# Fitting a helical minibinder to cysteine dioxygenase

How can helices grip a surface of strands, where greasy side chains lie among charged groups and backbone atoms that water readily satisfies? This site on a Planctomycetota cysteine dioxygenase poses that problem to a 73-residue minibinder. All structures and outcomes here are computed predictions, plausible but untested by experiment.

Target: MDTLLKNFIDRLESLPDKPSSDTLKTCLLEIDRRQLPIKEYTGFSSQGYKRNVVHVSGKCEIAVICFKKEQFTPIHDHGGSIGVTIVREGAMTEELFIKQPTGMITPTFTRKYRKGELAYINTATIHRISNTHTDDLVTINIYFPPLTLMNLYNLGNTQVEKWFADYSDFKGLIPR

Starting binder: MTKEERMKLGEKVDKELMKTGFDNMIKLYKEGYSKEEILEILKEAYKIIQRFGEENEDEVIEILKKFIDENLK

Predicted complex (target, then binder):
Amino acid sequence: MDTLLKNFIDRLESLPDKPSSDTLKTCLLEIDRRQLPIKEYTGFSSQGYKRNVVHVSGKCEIAVICFKKEQFTPIHDHGGSIGVTIVREGAMTEELFIKQPTGMITPTFTRKYRKGELAYINTATIHRISNTHTDDLVTINIYFPPLTLMNLYNLGNTQVEKWFADYSDFKGLIPR
Amino acid sequence: MTKEERMKLGEKVDKELMKTGFDNMIKLYKEGYSKEEILEILKEAYKIIQRFGEENEDEVIEILKKFIDENLK
Repeated sequence: MDTLLKNFIDRLESLPDKPSSDTLKTCLLEIDRRQLPIKEYTGFSSQGYKRNVVHVSGKCEIAVICFKKEQFTPIHDHGGSIGVTIVREGAMTEELFIKQPTGMITPTFTRKYRKGELAYINTATIHRISNTHTDDLVTINIYFPPLTLMNLYNLGNTQVEKWFADYSDFKGLIPR
Repeated sequence: MTKEERMKLGEKVDKELMKTGFDNMIKLYKEGYSKEEILEILKEAYKIIQRFGEENEDEVIEILKKFIDENLK
């Protein structure tokens, strides 16, 4: 593993469990995120966005998530995890939602992020991430703890689907 | 809103972000949501996107109320 990437992982592993957004911002501003060697983790699929796991431990996960033009995630939460998304290449569109007491979700804000910007995720974040530009979107995503289960939401009804993380192909580490 | 209020709100979220939220609330108002319901939705949505604690909450709430009064008629 490249030394810069290893040092970044070690720095994240030194943080408290579920660090505050201020702690994460301070940590990430202390490093040159543009030079993290993620090329070997950068992969795309014609079938939709692709999630490429870099690191997973009992404390945190790092994943490179890649979108061709017009690719998007479902509307999802993070199963109680918090974190941050770093835009490494391209531009990211984030649609935000809230869950009403009825179980219906309501769109609230939409934000666009340029290369180098940070999007924070808290335990209440429900969003859809998309690449609305012609160039590829490459993001570095950090979660505390690692993703295990996410709820997937639908506009216009209260139906919720489940997504489960699969780390079976990641031979170095097993989430606890 | 005053220029200072817009700048203070803009320091924490960008102007385009706030516009998208307000446009969505105008749509809800036209669908029959009350101003009180919309204020609660905006308050919750703002808490989700903020990285700060509650130290600015009252000031933000007053800005949101002013938006509602000025734009939902």

Every swap is in the binder. Each mutant is compared with the working design, the best so far.

## T20S

Problem: T20, in helix 2, rests against target T110 and hydrogen-bonds to its backbone. What does losing a methyl group do?

Solution: Predicted binding is essentially unchanged. Serine keeps both contacts, suggesting that the methyl is dispensable. The working design retains threonine.

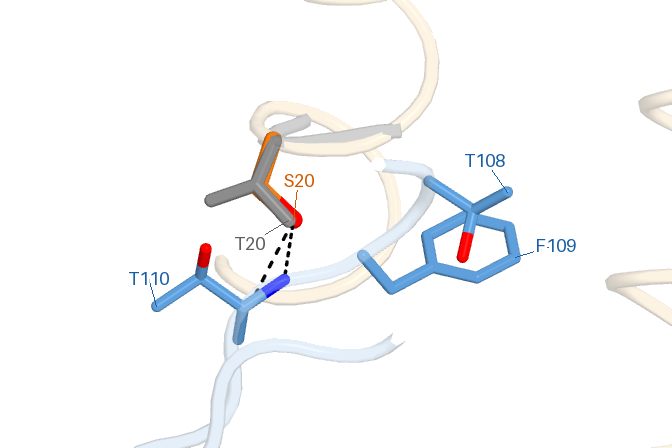
T20S beside target T108, F109 and T110, with the old side chain gray, the new one orange and target residues blue. In every panel, a dashed line is a polar contact in that particular model; the text counts only contacts that most of the models share.

## L17K and A45V

Problem: L17 in helix 2 touches target F109 and R111, while A45 in helix 3 meets target T108 and F109. How do lysine and valine compare?

Solution: The pair is a large predicted loss and is dropped. No reliable binding arrangement emerges. Lysine may repel target R111, or valine may crowd a tight space.

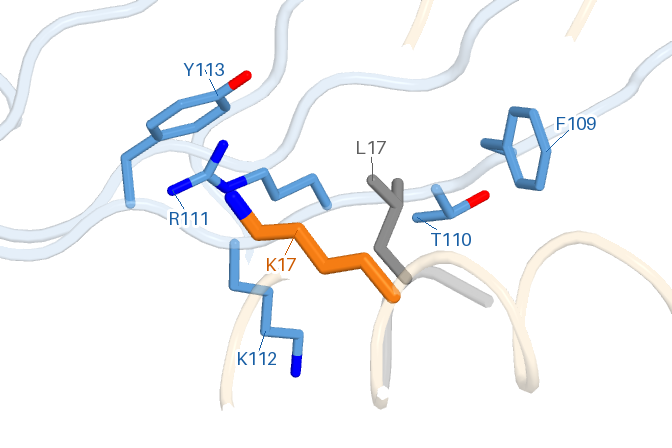
L17K laid onto the earlier pose, near target F109 and R111.

## I49W

Problem: I49, in helix 3, lies against target F109. What happens with tryptophan beside that ring?

Solution: This mutant is expected to be a much weaker binder, so isoleucine stays. The complex becomes uncertain, perhaps because the broad, rigid indole does not fit.

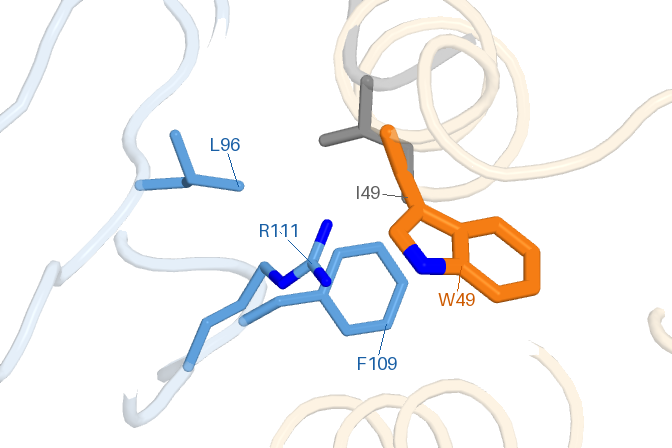
I49W with target L96, F109 and R111.

## T20S and K47S

Problem: T20 bonds to target T110, and K47 in helix 3 only grazes target N122. What if both become serine?

Solution: The swaps are predicted to impair binding severely, leaving no dependable placement, and neither is kept. Since T20S alone is neutral, suspicion falls on K47S or the combination. Lysine's faint contact explains little, though serine might destabilize its helix.

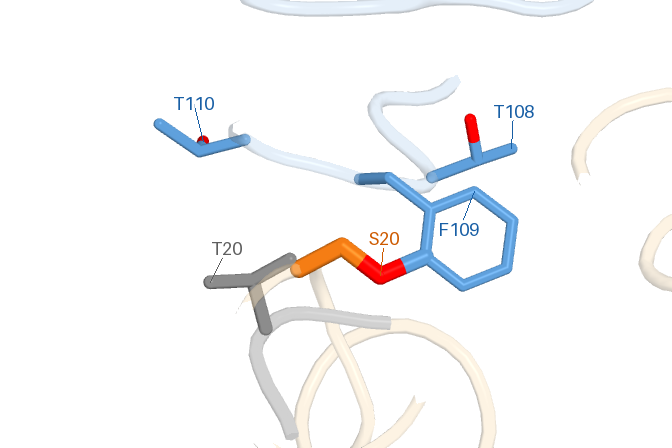
T20S from the double mutant, near target T108, F109 and T110.

## E16Y and L17I

Problem: In helix 2, E16 has no lasting target contact, while L17 covers target F109 and R111. What do a ring and a shifted branch bring?

Solution: The mutant is far inferior by the score and is set aside. Its position on the target is unresolved. Isoleucine's branch near the backbone may spoil the packing, but the tyrosine could equally be responsible.

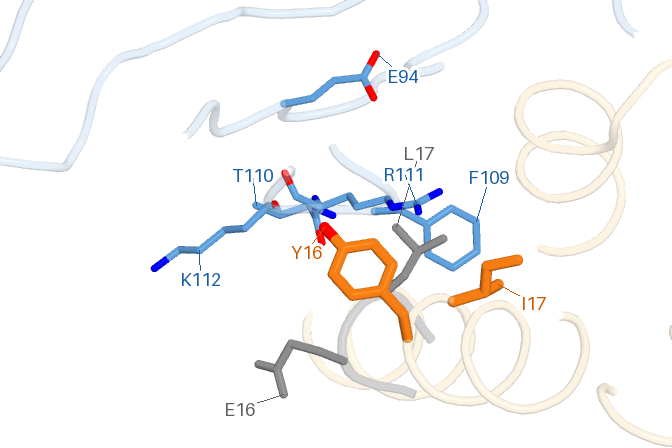
E16Y and L17I laid onto the earlier pose, near target F109, R111 and K112.

## G21P and K47E

Problem: G21, in helix 2, shares a backbone hydrogen bond with target T108, and K47 skims target N122. How do proline and a reversed charge fare?

Solution: They bring a large predicted loss and are discarded. No convincing complex forms. Proline lacks an amide hydrogen and may kink the helix, although the charge reversal's effect cannot be separated.

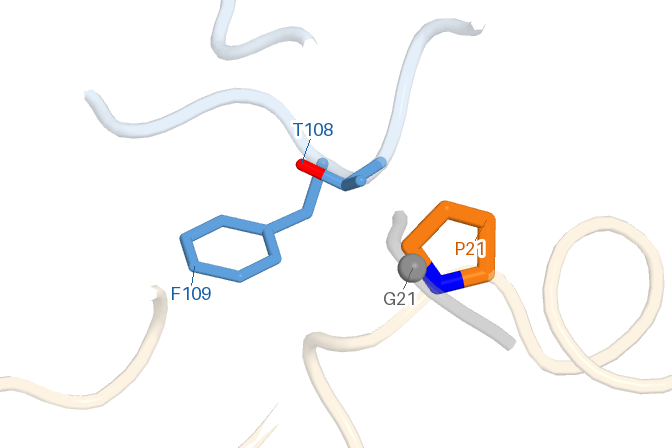
G21P beside target T108 and F109.

## Y33S

Problem: Y33, in a loop, just brushes target Q100. What follows from trimming it to serine?

Solution: The swap is predicted to improve binding and enters the working design. S33 holds no regular target contact, but binder E44 now leans on target I98. Removing the ring may let helix 3 settle differently.

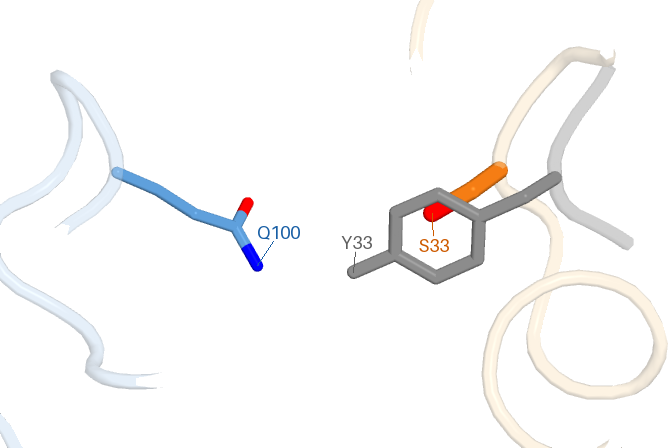
Y33S near target Q100.

## F52V

Problem: F52, in the loop after helix 3, sits against target K25 and Y120. What does a smaller hydrocarbon do?

Solution: The score is about level, and phenylalanine stays. Valine only grazes target D22, and binder R51 loses contact with target Y120, so this packing appears dispensable.

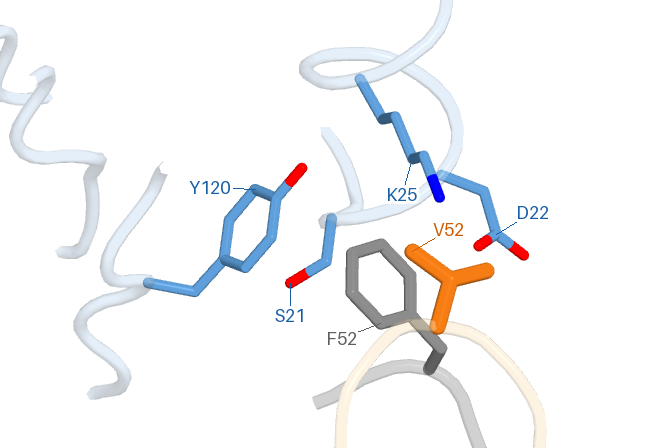
F52V with target D22, K25 and Y120.

## F52S

Problem: Suppose the same ring, against target K25 and Y120, gives way to serine. What then?

Solution: A much weaker binder is expected, and the swap is rejected. The mutant cannot be placed with confidence. Valine gives up the ring's contacts harmlessly, so serine's polarity or smaller size is the likelier cause.

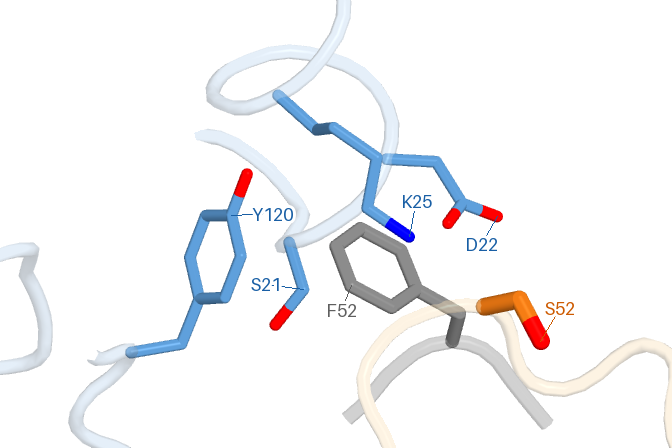
F52S with target D22, K25 and Y120.

## I41H

Problem: I41, in helix 3, contacts target I98 and Q100. How does histidine serve here?

Solution: It is a large predicted loss, so I41 remains. With no clear complex to inspect, we can only infer that a polar ring suits target I98 poorly.

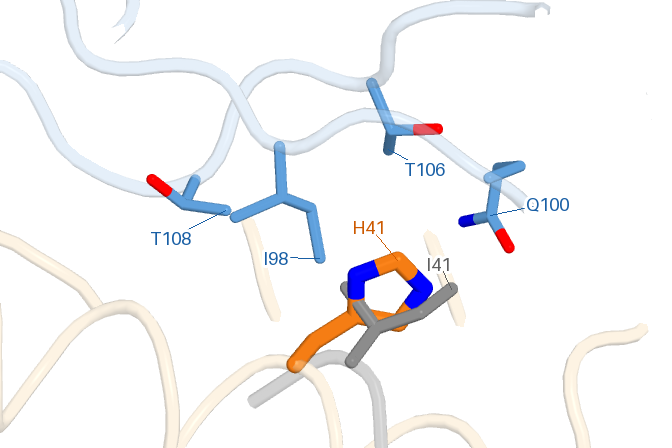
I41H near target I98, Q100 and T108.

## F52M

Problem: What if flexible methionine replaces F52, which touches target K25 and Y120?

Solution: Binding is expected to be about the same, and the working design stands. Methionine finds no consistent target partner. Taken with valine and serine, this suggests that nonpolar character matters here, for reasons the contacts do not reveal.

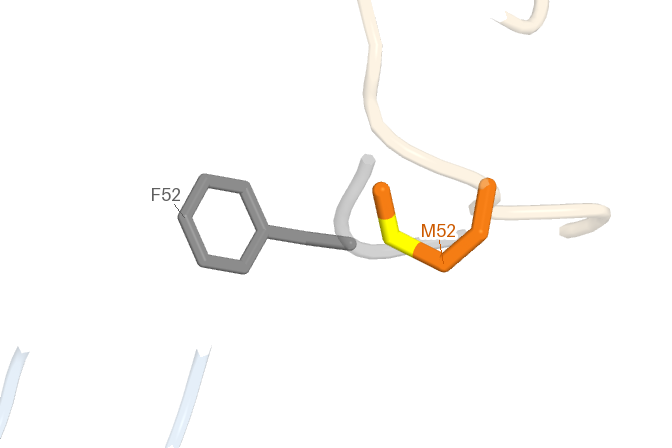
F52M with the old binder laid onto the new pose and no target residue close enough to draw.

## I49Q

Problem: I49 presses on target F109. What is the effect of glutamine, similar in size but polar?

Solution: It is predicted to impair binding greatly and is not adopted. The binder has no settled position. Burying an amide without hydrogen-bond partners is probably costly.

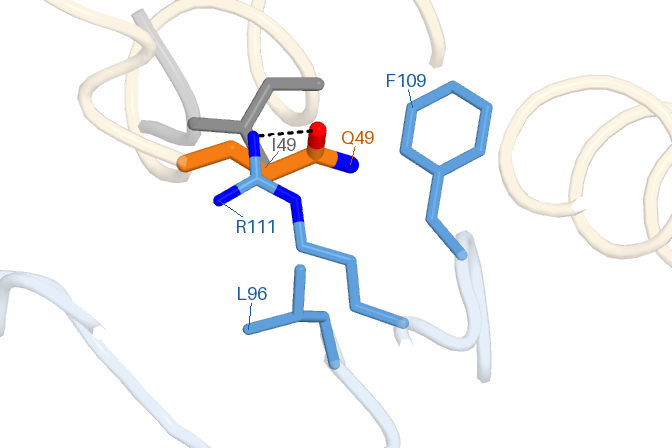
I49Q with target L96, F109 and R111.

## R51Y and L64M

Problem: Loop residue R51 touches target Y120 and lies near target R111. L64, in helix 4, has no persistent target contact. What do tyrosine and methionine change?

Solution: This mutant is expected to be a much stronger binder, and both swaps are carried forward. Neither new residue touches the target steadily, and binder I41 parts from target I98. Relief of repulsion between the arginines is plausible, but neither swap is tested alone.

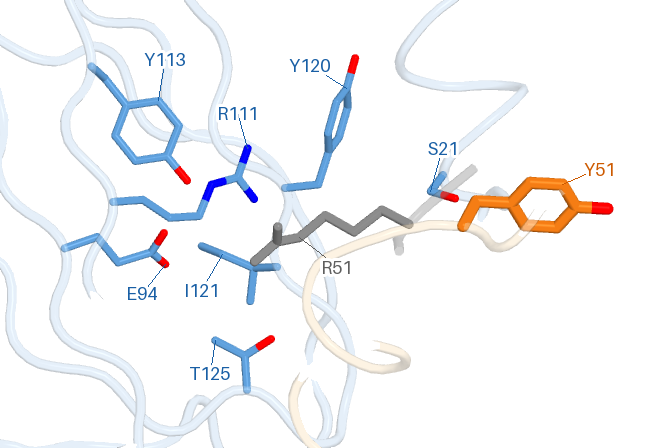
R51Y among target E94, R111, Y113 and Y120.

## G21T

Problem: G21 now makes only glancing contact with target T108 and F109. What comes of giving it a side chain?

Solution: Threonine is far inferior by the score, and glycine stays. No trustworthy arrangement results. As may also happen with proline, added bulk probably holds the helix off the strand.

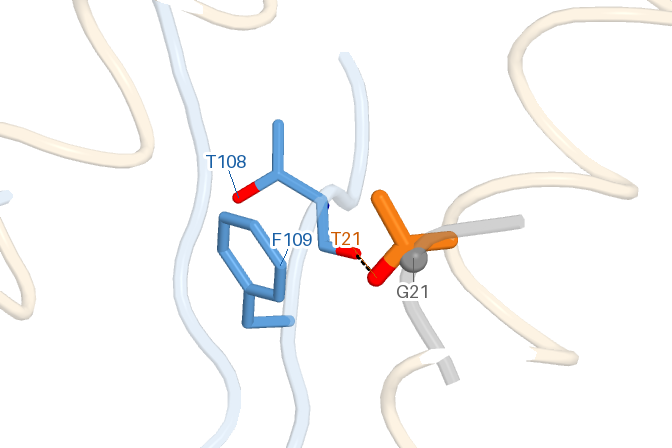
G21T beside target T108 and F109.

## T20H and I48Q

Problem: T20 bonds to target T110. I48, in helix 3, meets target I98 and A124, and its backbone hydrogen-bonds to target N122. How do histidine and glutamine compare?

Solution: The predicted loss is large, and both are dropped. The binding geometry is uncertain. Losing threonine's hydroxyl or isoleucine's greasy surface could account for it.

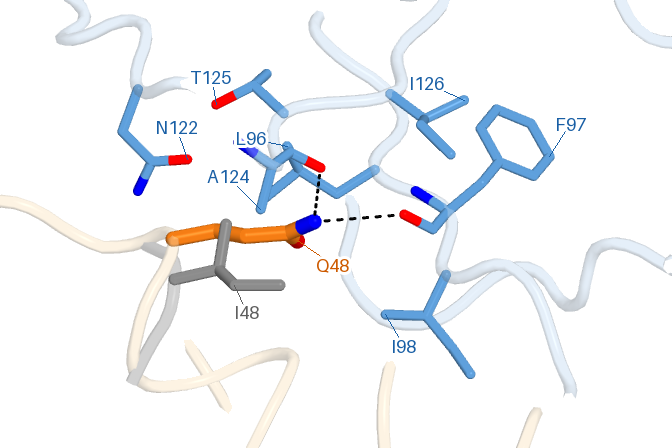
I48Q near target L96, I98, N122 and A124.

## A45D

Problem: A45 sits against target I98, T108 and F109. What happens when its methyl gains a carboxylate?

Solution: The mutant is expected to be a far weaker binder, so alanine is retained. It docks nowhere convincingly, probably because this snug, largely nonpolar spot offers neither room nor water for a charge.

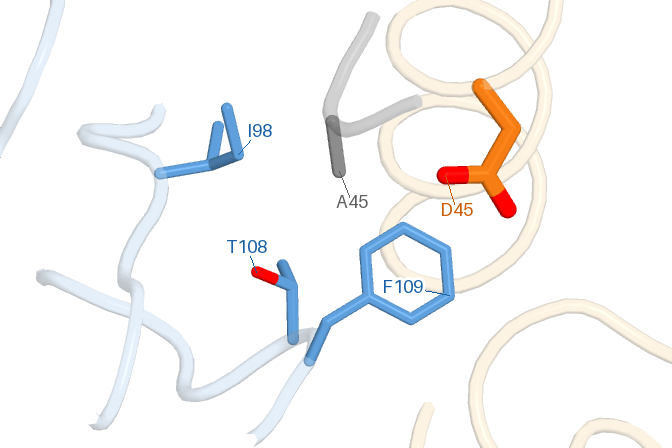
A45D laid onto the earlier pose, by target I98, T108 and F109.

## L42F

Problem: L42, in helix 3, touches target F109. How does a larger, aromatic side chain fare?

Solution: It is a predicted gain and joins the working design. F42 reaches both target T108 and F109. Binder I41 regains target I98 and Q100, and binder T2 meets target R114, although binder I48 loses its bond to target N122. The ring likely fills out the nonpolar interface.

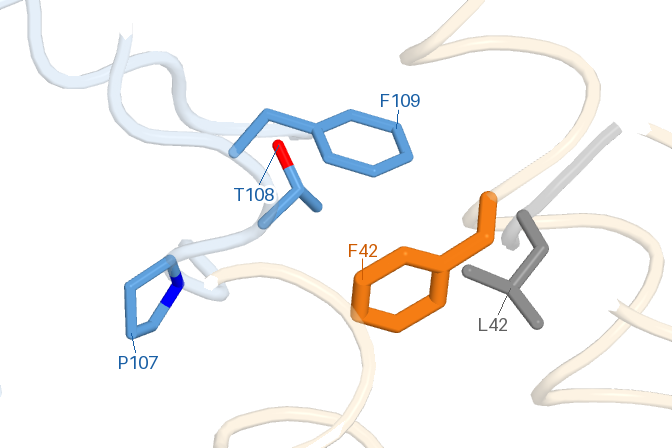
L42F beside target P107, T108 and F109.

## I49R

Problem: I49 now contacts target L96, F109 and R111, and its backbone hydrogen-bonds to that arginine. What does an arginine of the binder's own do?

Solution: It is predicted to impair binding and is not kept. R49 still touches target L96 and R111 but loses F109 and the hydrogen bond. Binder T2 also leaves target R114. Lost packing and neighboring positive charges probably outweigh a new salt bridge from binder E16 to target K112.

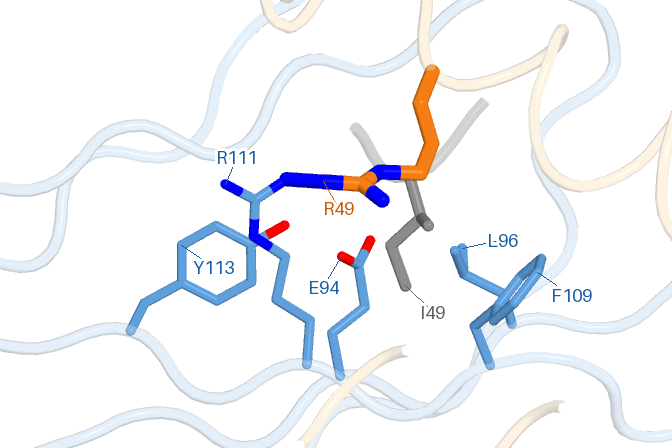
I49R among target E94, L96, F109 and R111.

## The resulting design

The best design carries Y33S, L42F, R51Y and L64M. It is far superior to the start by the score, and its interface is modelled with confidence.

Final binder: MTKEERMKLGEKVDKELMKTGFDNMIKLYKEGSSKEEILEIFKEAYKIIQYFGEENEDEVIEIMKKFIDENLK

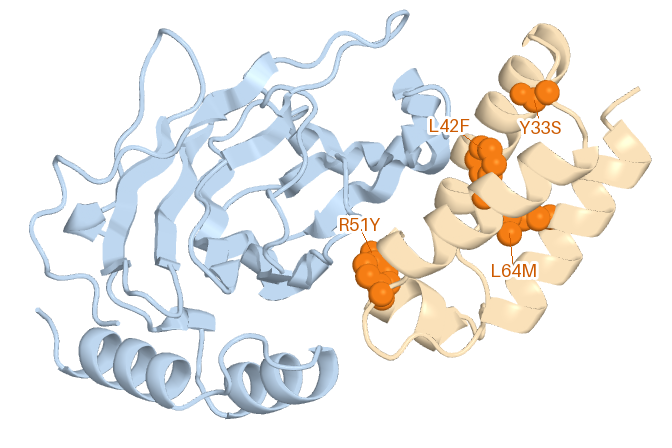
The whole final complex, with the target pale blue, the binder pale orange and side chains that differ from the start as orange spheres.

The predictions favor a nonpolar cover for target L96, I98 and F109, supplied by binder L17, M18, I41, F42, A45, Y46, I48 and I49. Size matters by position: a ring suits 42, alanine suits 45, and isoleucine suits 41 and 49. Alongside, binder T20 and N24 hydrogen-bond to the backbone of target T110 and T108, with a small hydroxyl side chain serving at 20 and glycine preferred at 21.

At the rim, target R111 forms a salt bridge with binder D14 and, in the final model, touches binder Y51. Binder position 52 accepts several nonpolar side chains, serine is favored over tyrosine at 33, and K47 may be worth preserving. The predictions argue against positive charge near target R111, polar or charged replacements at binder 41, 45, 49 and 52, and extra bulk at 21 or 49.